Substitutions in a minibinder against a Proteus ShlB/FhaC/HecB family protein

The binder covered the exposed edge of a β-strand at the target's C-terminal end, together with the neighbouring sheet face and loops. The target was a ShlB/FhaC/HecB family hemolysin secretion/activation protein from Proteus, possibly just one domain of it. All structures and outcomes here were predicted by a model, and none was measured.

Target sequence: MGCLFFGASPDYIAENSPRSHYRKLSLNIHYQYLFPYSVSYITSFYGQYTSDNLYSVEKITIDGLNAVRGAKQNKLSANRGLYWRNEINTPWINSFLGQWRFITAVDYGVIYSDQYETKQQSLLAGAMGLSFYRSPFSSQLLINKPFIYPKWLNANQWSLSWSISFAL

Starting binder, 88 residues: DPGLNLWVGIEIEISEDEDGELTYRLIAAVFLSPSREPGPFNPNFPEYRFFDEEFDSFDDFLDAVRDVAAYIRNPAAVREAARRVQAQ

Backbone model:
Amino acid sequence: MGCLFFGASPDYIAENSPRSHYRKLSLNIHYQYLFPYSVSYITSFYGQYTSDNLYSVEKITIDGLNAVRGAKQNKLSANRGLYWRNEINTPWINSFLGQWRFITAVDYGVIYSDQYETKQQSLLAGAMGLSFYRSPFSSQLLINKPFIYPKWLNANQWSLSWSISFAL
Amino acid sequence: DPGLNLWVGIEIEISEDEDGELTYRLIAAVFLSPSREPGPFNPNFPEYRFFDEEFDSFDDFLDAVRDVAAYIRNPAAVREAARRVQAQ
Repeated sequence: MGCLFFGASPDYIAENSPRSHYRKLSLNIHYQYLFPYSVSYITSFYGQYTSDNLYSVEKITIDGLNAVRGAKQNKLSANRGLYWRNEINTPWINSFLGQWRFITAVDYGVIYSDQYETKQQSLLAGAMGLSFYRSPFSSQLLINKPFIYPKWLNANQWSLSWSISFAL
Repeated sequence: DPGLNLWVGIEIEISEDEDGELTYRLIAAVFLSPSREPGPFNPNFPEYRFFDEEFDSFDDFLDAVRDVAAYIRNPAAVREAARRVQAQ
């Protein structure tokens, strides 16, 4: 589900300062498609545009936890940008231990220059791994690698993510 | 939303820092997600993240894991986290 709003704010501040009241446009799309043989494709997109200079919590961050996988440094933030997450999953495969599936993912993000930000910067990263399910227990193990990133980011050559969850 | 379940979970991230040393991140949350979805970090579903810390020391990381486990074993704490997620 996405939300697109225009809001008028009575508080006006200097163009180069963050504002407590701001106007931004955002687009959030989430879509799941089932290919033949029950291979699933999950795609998520978030894009953000504004002419305002936002506080850091309102800026788009493409190397954040919920954005491009494999570059979790929270250093690539801007007023304008997008990220695009793509995930392909095999069907769940039964075993005596529980159910397994393989995951691959490719994520892209870009932040754009504006009068407050001086550089366009981008990320491209991949991930692959395994999911496990045996009610009420779920787990996923991913290895992640960035392929395109700003060199000053000093992004990790790899990372390992391990999720463990229990249904309440 | 129909088809969403309530979960509690953790994520452990291990990566190299710029000096080649390992860094450990521990994140813990209660979250809504479809059945069989792992972990609390799907941006499309609500979560309440009650722990999110990085460590350079494995021993400090293990101490944090113990603290998170204690939180999760407390039914009142988990119920409150669940209320916060469901109010979103």

The binder's first strand paired with target L160 to L168 through backbone hydrogen bonds, and a long binder loop, roughly R36 to F45, lay across the sheet. Each design was compared with the parent sequence, meaning the best one so far. Substitutions always refer to the binder.

Design 1 combined V8L, I10V and E11R in the first strand with R36G in the loop. V8 had packed on target L168 and I10 on target I164, E11 had grazed the target strand, and R36 had contacted target W92, Q99 and Y133. Predicted binding was about the same, and the parent sequence stayed. The backbone pairing held and R11 reached target S163, while V10 lost its packing and G36 made no steady contact. Gains and losses may have cancelled.

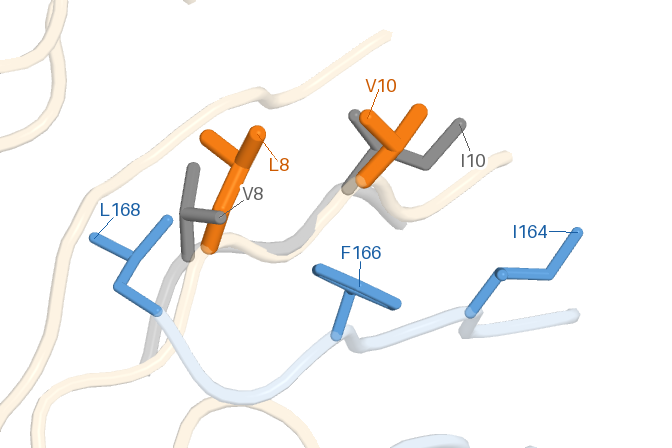
V8L and I10V near target I164, F166 and L168, with old side chains gray, new ones orange and target residues blue. Only one of the repeated predictions is pictured each time, with dashes for its possible hydrogen bonds; the text follows the consensus of the predictions, so the two can differ.

Design 2 made the strand substitutions V8L, I12F, S15A and I27V. V8 had rested on target L168, I12 had offered only a backbone bond to target W162, S15 had touched target N156 and S159, and I27 had met target L65. The design was predicted to bind more tightly and became the parent sequence. L8 and A15 kept the old contacts, V27 loosened, and F12 added packing on target W162 and I164. An aromatic ring covering that hydrophobic pair was a plausible cause, though it was not tested alone.

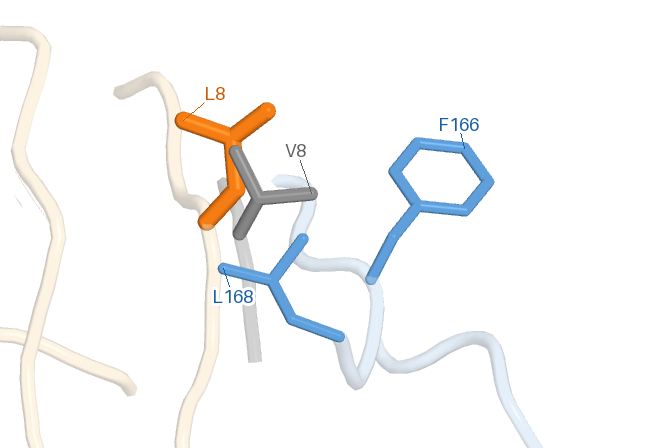
V8L beside target F166 and L168.

Design 3 carried I14V, P40T and A77N. In the first strand, I14 had packed on target W158 and L160; loop residue P40 had touched target S163, and helix residue A77 had no steady contact. Predicted binding was stronger, so all three were carried forward. V14 preserved the packing, T40 only brushed target Q140, and N77 stayed clear. Binder R36 moved to target Q32 and binder E37 gained a hydrogen bond to target H30, so a resettled loop may have helped.

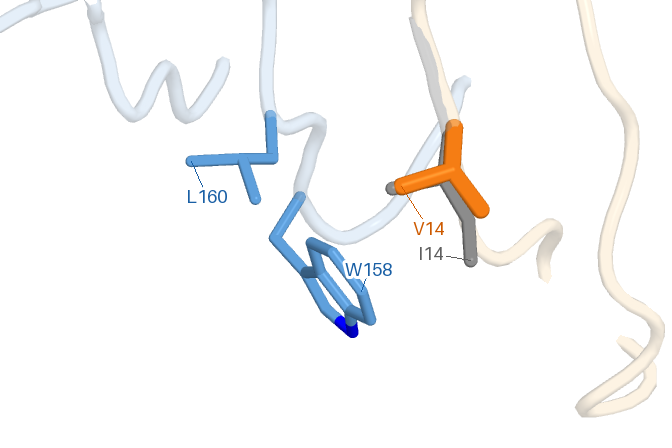
I14V with target W158 and L160.

Design 4 tested E37Q alone. This loop glutamate had hydrogen-bonded to target H30 and packed on target I42. With the amide, predicted binding was weaker. Q37 lay elsewhere, bonding to target N89, R101 and S131, and neighbouring binder R36 and P38 lost packing. The negative charge probably helped position the loop, and the new hydrogen bonds did not appear to compensate.

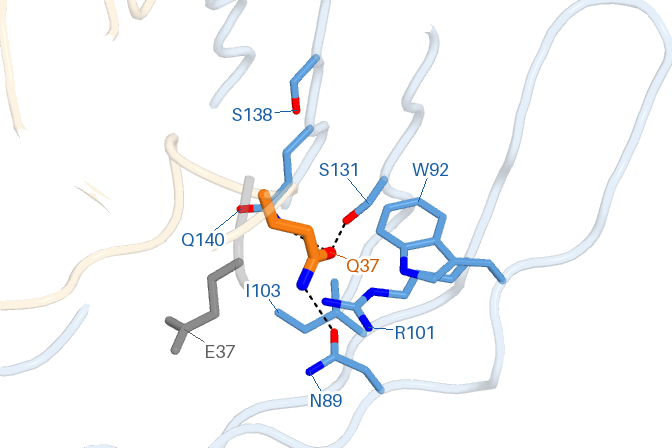
E37Q near target N89, W92, R101 and S131, with the old binder laid onto the new pose.

Design 5 brought together P2G, V14T, P38R and N44S. P2 had no steady contact, and V14 had packed on target W158 and L160. In the loop, P38 had lain on target W92 and Y133, while N44 had hydrogen-bonded to target N28 and the backbone of target I29 and F45. This design was predicted to bind more weakly. R38 kept the aromatic contacts, but T14 lost packing on target L160 and S44 merely grazed target H30. Serine was probably too short to replace the asparagine's bonds.

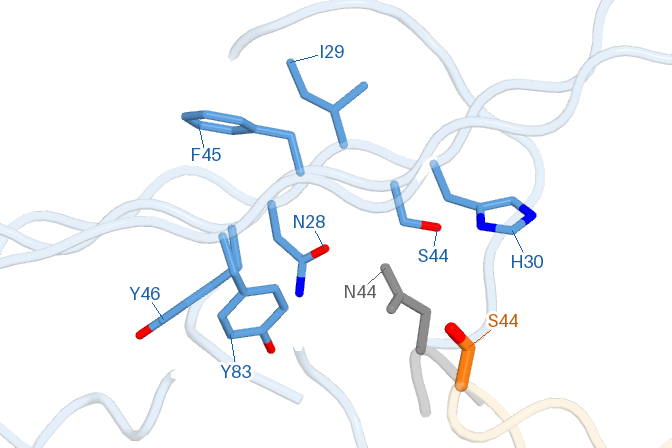
N44S among target N28, I29, H30 and F45.

Design 6 contained D1Y, V14A and F45H. D1 had been free of the target, V14 had covered target W158 and L160, and the binder's loop residue F45 had packed on target H30. Weaker binding was predicted. A14 retained only its backbone bond, and neither Y1 nor H45 made steady contact. Lost hydrophobic packing at position 14, position 45 or both was the likely cost.

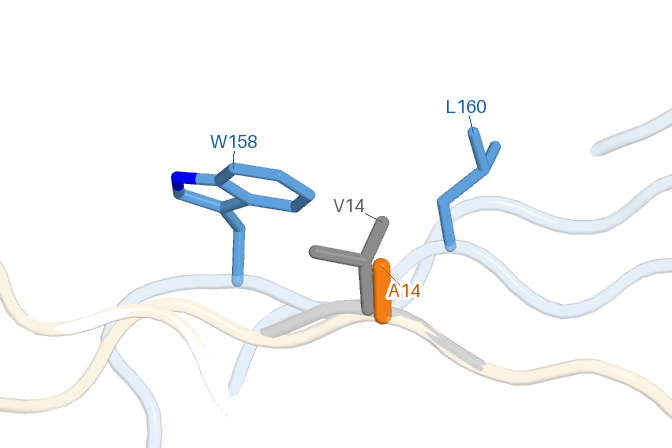
V14A next to target W158 and L160.

Design 7 made the single substitution P43E, at a loop proline that had nestled against target N66, Y83 and R85. It was predicted to bind more weakly. The binder shifted on the target, and E43 only skimmed target N66 and R85, forming no salt bridge with the arginine. Proline likely supplied both a compact packing surface and a rigid bend in the loop.

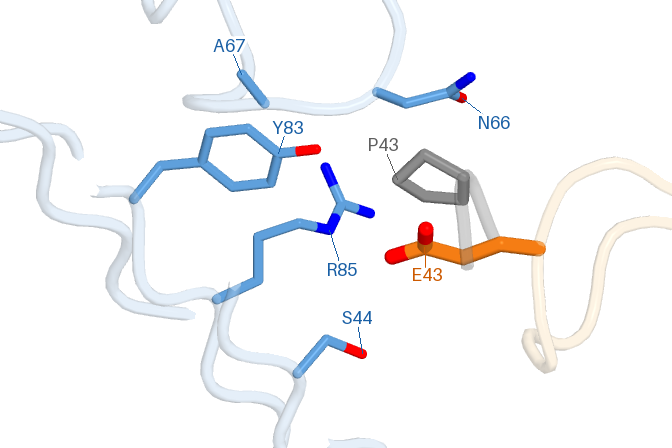
P43E by target N66, Y83 and R85.

Design 8 joined E11S, D17W, E18Q and P43S. E11 had packed on target S163. At the strand's far end, D17 had brushed target N154 to Q157 and E18 had touched target N154, while P43 had sat on target N66, Y83 and R85. Predicted binding was weaker than for the parent sequence. W17 spread over target K72 and N154 to N156, but the other new residues made only glancing contact. Losing the proline may again have mattered.

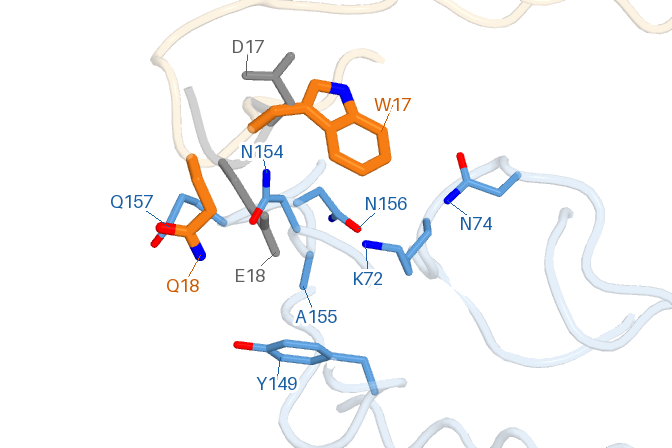
D17W and E18Q near target K72, N154, A155 and N156.

Design 9 used V27I, P43E and N44L. In the second strand, V27 had touched target L65; P43 and N44 had held the loop against target Y83 and N28, among others. The prediction was for weaker binding. I27 made no steady contact, E43 hardly reached target N66, and L44 leaned on target H30. Leucine cannot form side-chain hydrogen bonds, which may have added to the cost already seen for P43E.

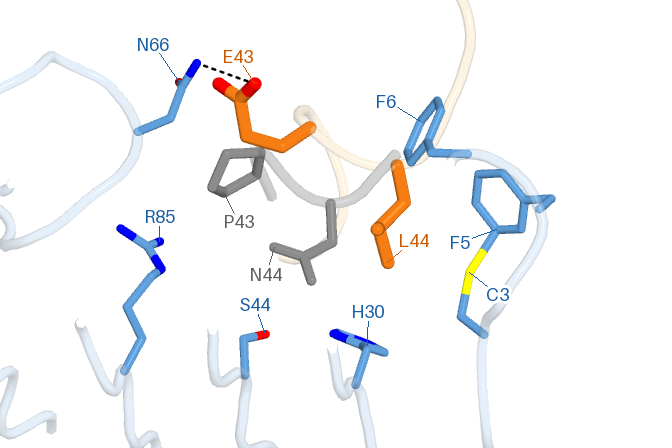
N44L and P43E with target H30, N66 and R85.

Design 10 introduced I10T, E16P, P38E and G39D. I10 had paired with target I164, and E16 with target Q157 and W158. P38 had packed on target W92 and Y133 and bonded through its backbone to target S138, as G39 had to target S165. The result was weaker predicted binding. T10 stayed paired, whereas P16 lost its pairing, bonding to target N156 instead, and E38 and D39 barely reached the target. Proline lacks the backbone NH used in strand pairing, so both strand and loop may have suffered.

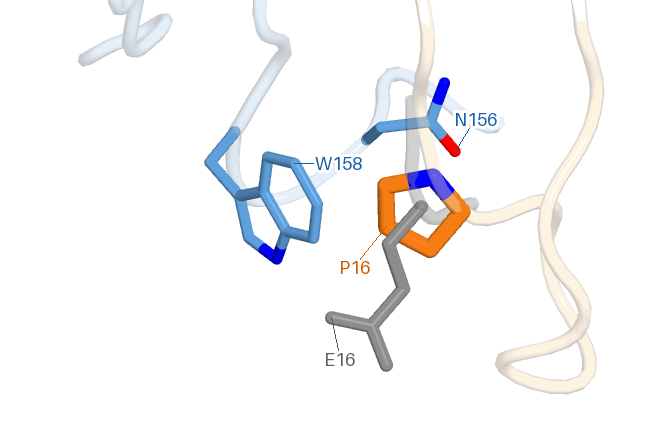
E16P alongside target N156 and W158.

Design 11 comprised I10K, F31H, F41L and N44S. I10 had paired with target I164, F31 had grazed target S165, F41 had brushed target N66 and R85, and N44 had bonded around target N28. It was predicted to bind more weakly. K10 added packing on target I164, H31 changed little and L41 met target E87, but S44 had no steady contact. The missing asparagine bonds were again a likely contributor.

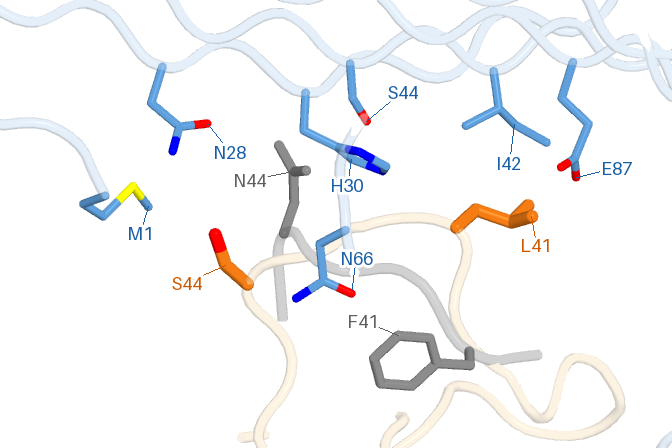
N44S and F41L near target N28, H30, N66 and E87.

Design 12 combined F41S and N44I in the loop with E47Y in the third strand. F41 and E47 had both lightly touched target N66, and N44 had bonded to target N28, I29 and F45. Predicted binding came out weaker. S41 made a backbone bond to target R85, Y47 bonded to target N66, and I44 packed on target F5 and H30. These contacts apparently did not make up for the residues removed.

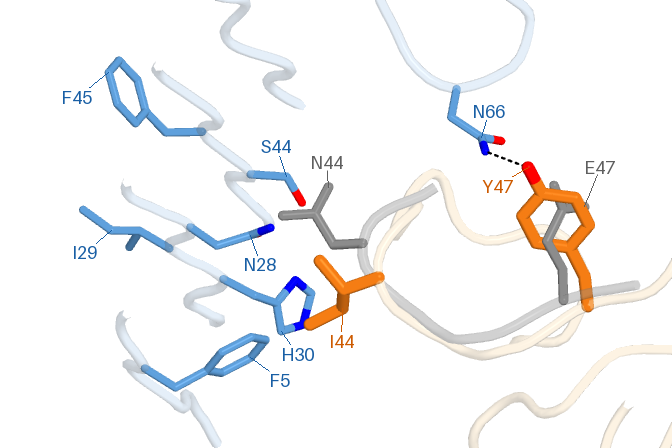
N44I and E47Y with target F5, N28, H30 and N66.

Design 13 isolated F41L, where the phenylalanine had only skimmed target N66 and R85. The leucine version was predicted to bind more weakly. L41 made no steady contact, and binder R36 and E37 left target Q32 and H30 for other partners. Since its own contacts were so slight, the ring may have served mainly to support the loop's shape.

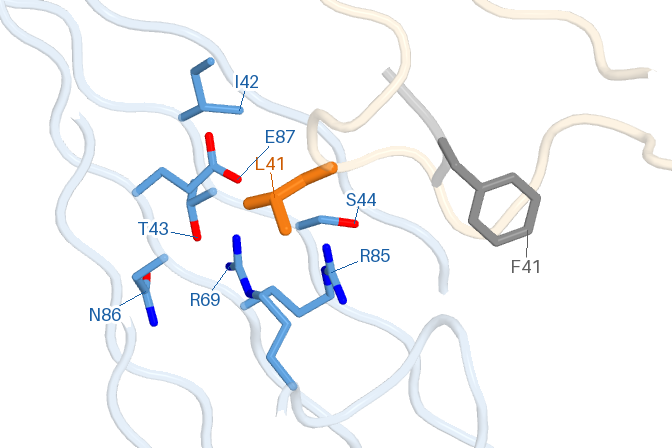
F41L near target R85 and E87, with the old binder laid onto the new pose.

Design 14 changed only E47H, at the third-strand glutamate that had grazed target N66. Predicted binding was stronger, and this became the parent sequence. H47 itself barely met target L65, but binder P43 gained packing on that leucine and binder N44 gained a hydrogen bond and packing with target Y83. The benefit was probably indirect, through a better-seated loop.

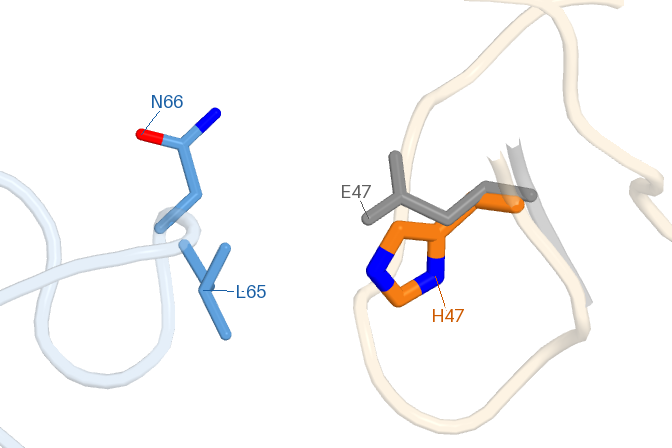
E47H beside target L65 and N66.

Design 15 carried L8I, A15W and E37S. L8 had packed on target L168, A15 on target N156 and S159, and E37 had bonded to target H30. It was predicted to bind much more weakly. I8 and W15 kept their predecessors' contacts, with W15 adding a hydrogen bond to target N156, but S37 moved to target W92 and the binder shifted. Losing the glutamate fitted the E37Q result, although the bulky tryptophan could also have contributed.

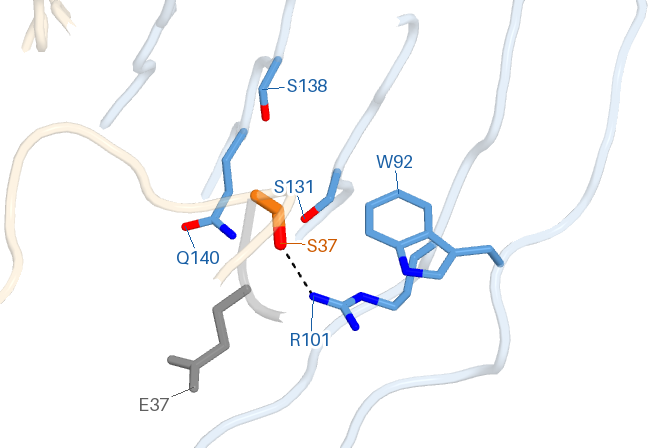
E37S near target W92, R101 and S131, with the old binder laid onto the new pose.

Design 14 was the best overall, carrying V8L, I12F, I14V, S15A, I27V, P40T, E47H and A77N. It was predicted to bind far more tightly than the starting binder, with a confidently modelled interface.

Final binder: DPGLNLWLGIEFEVAEDEDGELTYRLVAAVFLSPSREPGTFNPNFPHYRFFDEEFDSFDDFLDAVRDVAAYIRNPANVREAARRVQAQ

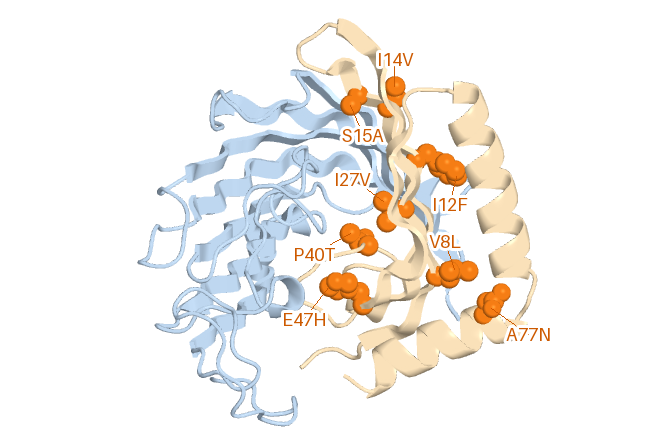
The whole final complex, with the target pale blue, the binder pale orange and side chains that differ from the start as orange spheres.

Against this target, the predictions favored an unbroken binder strand from position 6 to 16, paired with the target's edge and lined with hydrophobic side chains: leucines at 6 and 8 against target L168, tryptophan at 7 near target F166, phenylalanine at 12 over target W162 and I164, and valine at 14 on target L160. In the loop they favored glutamate at 37 for target H30, proline and glycine at 38 and 39, phenylalanine at 41, proline at 43 against target Y83 and R85, and asparagine at 44 bonding around target N28, with histidine nearby at 47.

The clearest substitutions to avoid were E37Q, F41L and P43E, each of which weakened predicted binding alone. Replacing N44, putting threonine or alanine at 14, or placing proline at 16 was also disfavored, though only ever tested alongside other changes. New contacts generally failed to improve predicted binding when the loop lost its existing ones.